Student: The target is a GST C-terminal domain-containing protein from Coemansia erecta: MVARQVELRTQINDVYELALMHKIGSTEERKIVMEKFAGAARAIIRYHEKVLEANGGNGHYFGDRVTYMDIVVLAFFCALNGQIAADMPQALDFFSEQSAPLLNKVYTTTAREPALAEFVASFRK

The starting antibody Fv, numbered sequentially along each chain, is: VH: EVQLVESGGGLVQPGGSLRLSCAASGFTIDNSGMHWVRQAPGKGLEWVGWIFPLSGKTDYADSVKGRFTISADTSKNTAYLQMNSLRAEDTAVYYCARRQPGLGYWGQGTLVTVSS VL: DIQMTQSPSSLSASVGDRVTITCRASQDILGFVAWYQQKPGKAPKLLIYSASTLASGVPSRFSGSGSGTDFTLTISSLQPEDFATYYCQQSMITVLTFGQGTKVEIK

Here is the predicted structure of the unmutated complex.
Amino acid sequence: MVARQVELRTQINDVYELALMHKIGSTEERKIVMEKFAGAARAIIRYHEKVLEANGGNGHYFGDRVTYMDIVVLAFFCALNGQIAADMPQALDFFSEQSAPLLNKVYTTTAREPALAEFVASFRK
Amino acid sequence: EVQLVESGGGLVQPGGSLRLSCAASGFTIDNSGMHWVRQAPGKGLEWVGWIFPLSGKTDYADSVKGRFTISADTSKNTAYLQMNSLRAEDTAVYYCARRQPGLGYWGQGTLVTVSS
Amino acid sequence: DIQMTQSPSSLSASVGDRVTITCRASQDILGFVAWYQQKPGKAPKLLIYSASTLASGVPSRFSGSGSGTDFTLTISSLQPEDFATYYCQQSMITVLTFGQGTKVEIK
């Protein structure tokens, strides 16, 4: 479980780092980063959607309650809808409800958790 | 089922102001970008601006920048377009749209007529 | 800003024809183009996003292709309900822009 969580978190973090890098470098360097982002996003969505389907598609990575991976995905989507999408709107098209329905369900389910309300609000500026 | 319903359109004189509303149901607006797109009679589509309600960030087309303001009230699940210093060329049907993916969900539009 | 130039501005075709509409971006947009259909008196409908990805519920006779600056919407066998105006739109940058539109008329 711990090794699987580290793998899953690392995959989400790698995509997030690519999204942050899209504004850095020359025009050609930014194109390369965007292509890497697209490839990584598609691969990660395919894998994580299967993991979530295996847990019954209930809005959680593990069991029937909020755990660490759910919060990682919450933070990722809050950053996408906040600071990333303002500069890289394409990211939302990859992580859309059509392309990533179960990941979006993790996001929306976890965002409704009352204990996380201040965390979600911290992305507002 | 996602629905977007625009309201607040009407007849207004040049220099006037008008506020449009986009009431959303079937999703929470803080989960997506909310856009305004307009279409003058017999003309093509023109993007007006967007808001990401969670962050409050906005951007606008040059043609409306400084005159129009987009806002959202997440407690009412509603986006707004405040239009000031209206001109005849602002006459159009105004649509709100949700980006999920692309502009995949549209309202039916509300007509704004700017005329003396 | 990124300008989108659409051609032709209008065309006439018969039911069953293969129809192509082109769109050219003023700079490389890495395939971040969407296509919309609009019928008279109705809101636009998303057909294609990310150049070639078919939106949910859109018939398979619609397809998109292209990369860089040149993009094409294809209708493989035109149907009577495809009488409409079609718009391309870039989503490479935060300021969105639409093409001028292509009116497809059924003979």

Tutor: All structures and binding effects here come from structure prediction, not from laboratory tests.

Student: What happens with heavy R98I and light F32R?

Tutor: The pair is computed to be strongly unfavorable. In the parent, heavy R98 forms a salt bridge with target E97, and light F32 rests against target M34, Q90 and F94. The variant has no reliable pose, perhaps because it removes a paired charge and puts another into a largely nonpolar patch.

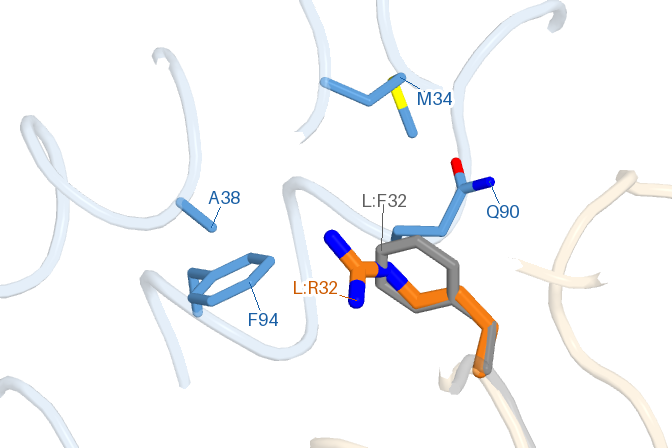
Light F32R overlaid on the parent's pose, with the old side chain gray, the new orange, and target M34, Q90 and F94 blue. In every panel, a dashed line is a polar contact in that particular model; the text goes by what most predictions agree on, which may be fewer bonds.

Student: And light L30R/L54P?

Tutor: This round is computed to be unfavorable. Light R30 trades packing on target M34 for a salt bridge with E35, while light P54 keeps the backbone hydrogen bond to target Q98. Light T94 also leaves target D87. Lost packing may outweigh the new charge pair.

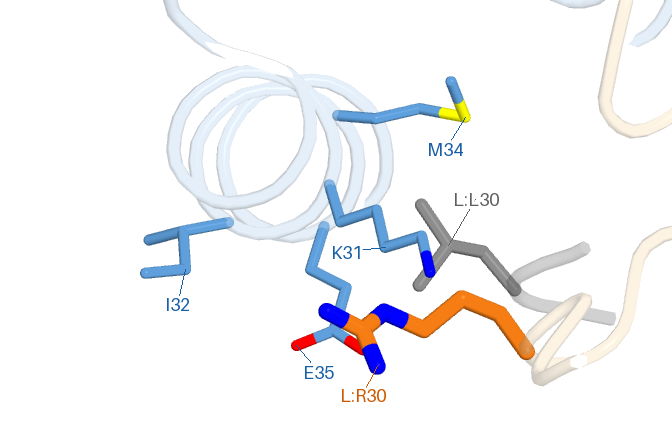
Light L30R beside target K31, M34 and E35.

Student: What about heavy F52V with light I93D/T94M?

Tutor: Computed to be favorable, this becomes the parent. The smaller heavy V52 keeps target A85 and A86, exchanging L92 for G82, and heavy W50 gains target P89. Light D93 remains peripheral, and light M94 retains target D87 and P89. No single substitution can take the credit.

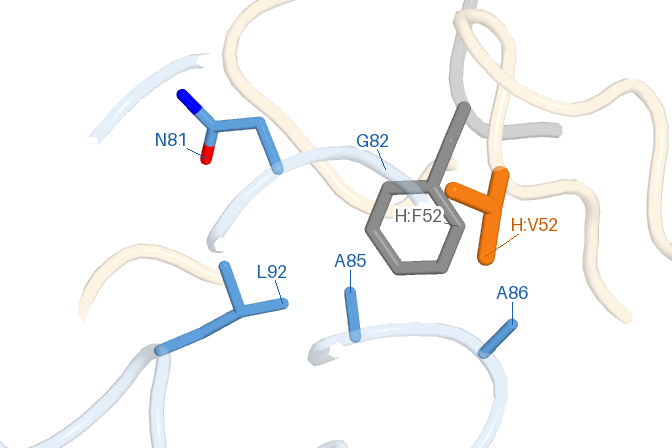
Heavy F52V near target G82, A85, A86 and L92.

Student: How does heavy R98Q/P101I fare?

Tutor: It is computed to be very unfavorable, with no dependable pose. Neutral glutamine cannot keep the salt bridge to target E97, and isoleucine replaces a rigid proline lying against target D93 and S96. Either could be responsible.

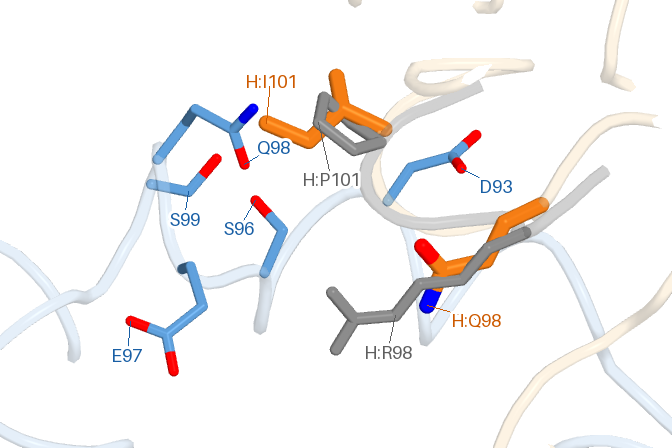
Heavy R98Q/P101I with target D93, S96 and E97.

Student: And heavy L54W/Q100T with light L30Y?

Tutor: These are computed to be highly unfavorable. In the parent, heavy L54 contacts target C78, N81 and G82, heavy Q100 hydrogen-bonds to the target E97 backbone, and light L30 meets target K31. The variant cannot be placed confidently; the rings may be too bulky, or threonine too short.

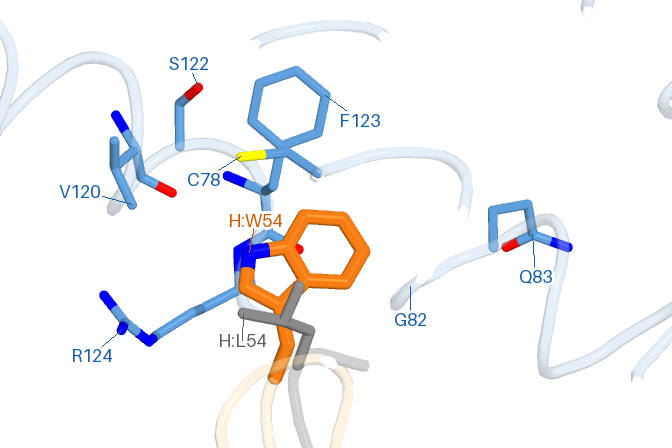
Heavy L54W overlaid on the parent's pose, near target C78, F123 and R124.

Student: What does heavy G33S/S55W/P101H do?

Tutor: Its effect is computed to be strongly unfavorable. Heavy G33 and S55 only graze the target in the parent, whereas heavy P101 sits against target D93 and S96. All three grow, so crowding is plausible, but no trustworthy pose confirms it.

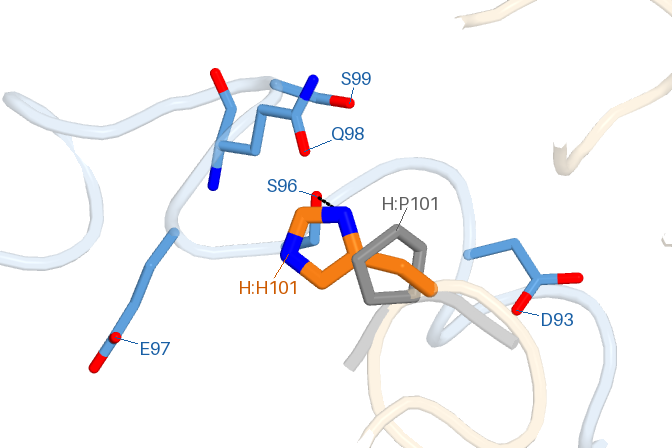
Heavy P101H beside target D93, S96 and Q98.

Student: And heavy S55Y with light D93L?

Tutor: That is computed to be unfavorable. Tyrosine turns glancing contacts into packing across target G82, Q83, A86 and K125, while light L93 stays marginal. The contacts do not explain the decline.

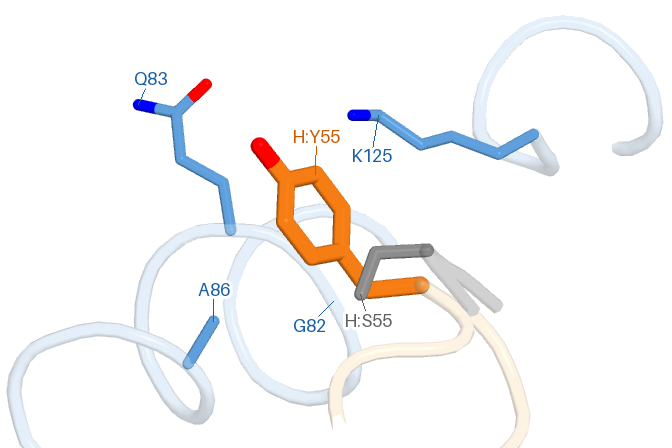
Heavy S55Y with target G82, Q83, A86 and K125.

Student: What comes of heavy V52L/R99N with light S91N?

Tutor: The combination is computed to be favorable and is carried forward. Heavy L52 still covers target A85 and A86. Heavy N99 gives up target P89 and the D93 salt bridge, resting on L92 instead. Light N91, where serine hardly reached, hydrogen-bonds to target D93 and, through its backbone, Q90, which may compensate.

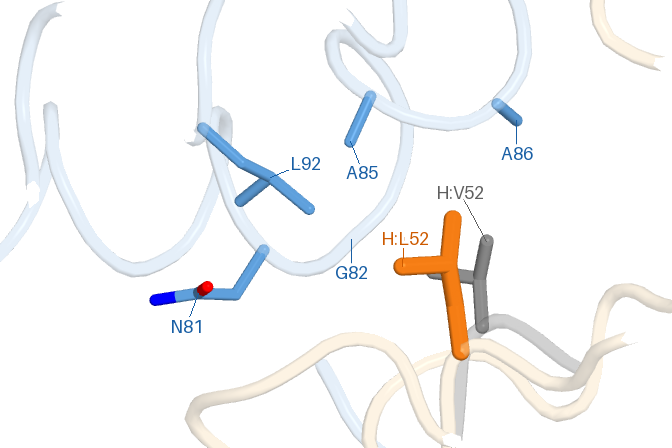
Heavy V52L near target G82, A85 and A86.

Student: How about heavy D30E/Q100F with light Y49S?

Tutor: This set is computed to be very unfavorable. Heavy E30 preserves the salt bridge to target R124, but heavy F100, though lying along target S96, E97 and Q98, loses the hydrogen bond to the E97 backbone. Light S49 forfeits tyrosine's packing and its bonds to target Q98 and S99. This polar loop seems to need hydrogen-bonding partners that reach it.

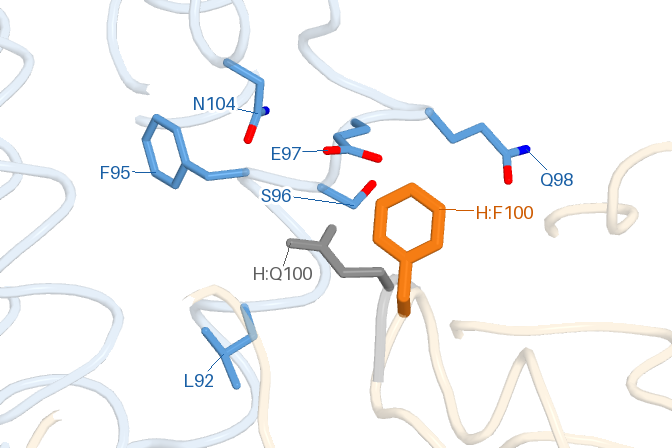
Heavy Q100F beside target S96, E97 and Q98.

Student: And heavy L52P/G56N with light Y49G?

Tutor: Together they are computed to be strongly unfavorable. Heavy P52 keeps target A86 but loses A85, and neither heavy N56 nor light G49 makes lasting contact. Heavy CDR-H3 also sheds contacts with target L92, D93 and E97, suggesting a wider disturbance.

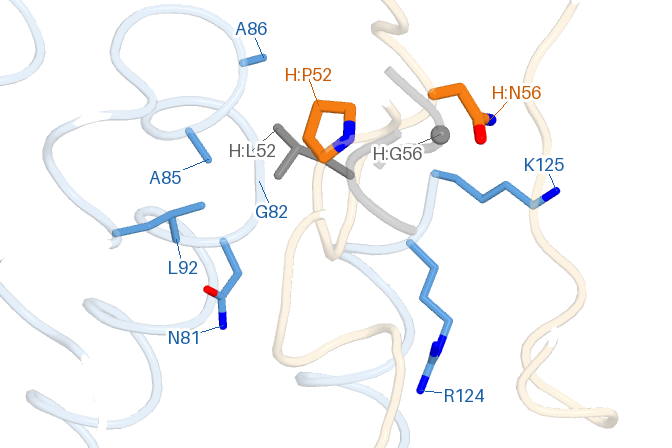
Heavy L52P/G56N with target A85, A86 and K125.

Student: What about heavy D30R with light Y49L/S56N?

Tutor: The result is computed to be highly unfavorable. Reversing the charge at heavy 30 removes the salt bridge to target R124. Light L49 still touches target D93 but has no hydroxyl for bonding to Q98 and S99. Light N56 keeps serine's contacts with target Q98, making it the least likely cause.

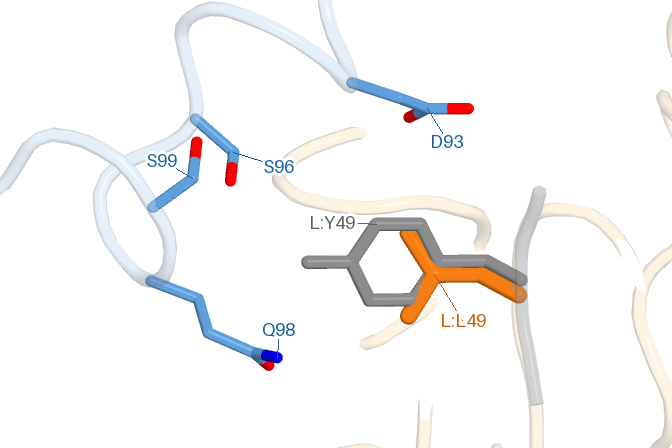
Light Y49L near target D93, Q98 and S99.

Student: And heavy L52A/G102N with light M92Y?

Tutor: This round is computed to be unfavorable. Heavy A52 no longer reaches target A85 and A86. Light Y92 stays on target M34 but loses the backbone hydrogen bond to Q90. Heavy N102 adds a bond to target D93, apparently too little compensation.

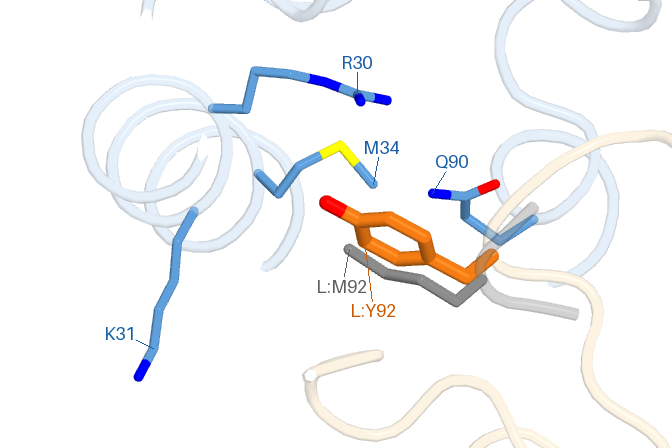
Light M92Y beside target M34 and Q90.

Student: How does heavy N99Q with light D93I turn out?

Tutor: It is computed to be favorable, giving a new parent. One methylene longer, heavy Q99 keeps target L92 and adds hydrogen bonds to target D93 and the P89 backbone. Light 93 reverts to isoleucine and makes no stable contact. Glutamine's reach is the likelier explanation, though it is not isolated.

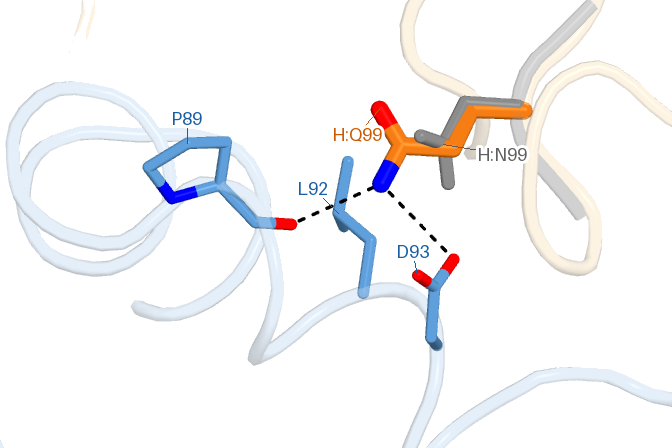
Heavy N99Q with target P89, L92 and D93.

Student: What happens with heavy S32F/G33R/Q99I?

Tutor: The trio is computed to be very unfavorable, leaving no reliable pose. Isoleucine cannot make glutamine's bonds to target P89 and D93. Large side chains may also fit poorly where heavy S32 and G33 merely brush target N81 and L92.

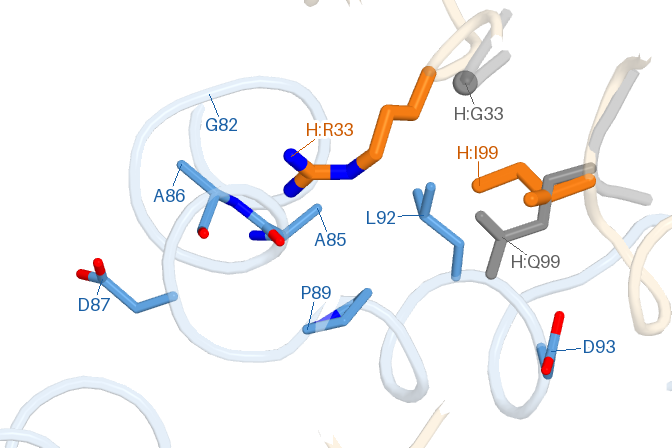
Heavy G33R/Q99I overlaid on the parent's pose, near target P89, L92 and D93.

Student: And heavy N31A/L54I/P101N?

Tutor: That is computed to be strongly unfavorable. Heavy A31 loses target Y107, and the differently branched heavy I54 keeps target N81 and R124 but loses C78 and F123. Heavy N101 replaces proline's packing with hydrogen bonds to target D93, Q98 and S99, which seemingly cannot offset these losses.

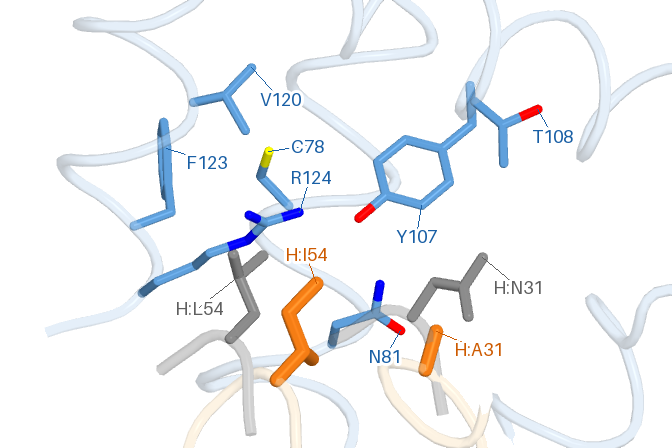
Heavy N31A/L54I with target C78, Y107 and F123.

Student: Which design is best overall?

Tutor: The one carrying heavy F52L/R99Q and light S91N/T94M, computed to be far more favorable than the start, with a confidently predicted interface: VH: EVQLVESGGGLVQPGGSLRLSCAASGFTIDNSGMHWVRQAPGKGLEWVGWILPLSGKTDYADSVKGRFTISADTSKNTAYLQMNSLRAEDTAVYYCARQQPGLGYWGQGTLVTVSS VL: DIQMTQSPSSLSASVGDRVTITCRASQDILGFVAWYQQKPGKAPKLLIYSASTLASGVPSRFSGSGSGTDFTLTISSLQPEDFATYYCQQNMIMVLTFGQGTKVEIK

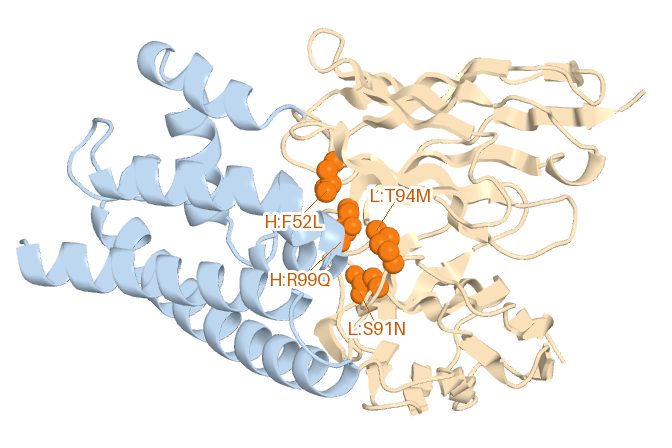
The final complex, with the target pale blue, the binder pale orange and side chains differing from the start as orange spheres.

Student: So what does this target want from a binder?

Tutor: Substitutions come in groups here, so individual preferences are inferred. The predictions favor medium aliphatic side chains against the target's helices: heavy L52 on A85 and A86, and heavy L54 on C78 and F123. They favor neutral amides at heavy 99 and light 91 bonding to target D93, with heavy P101 packed alongside. The target loop from S96 to S99 suits heavy Q100 and light Y49, while target Q90 and F94 suit the aromatic light F32.

Complementary charges belong at heavy R98, facing target E97, and heavy D30, facing target R124. The predictions argue against breaking those pairs, replacing light Y49 or heavy P101, putting alanine or proline at heavy 52, or adding bulk at heavy 33, 54 and 55.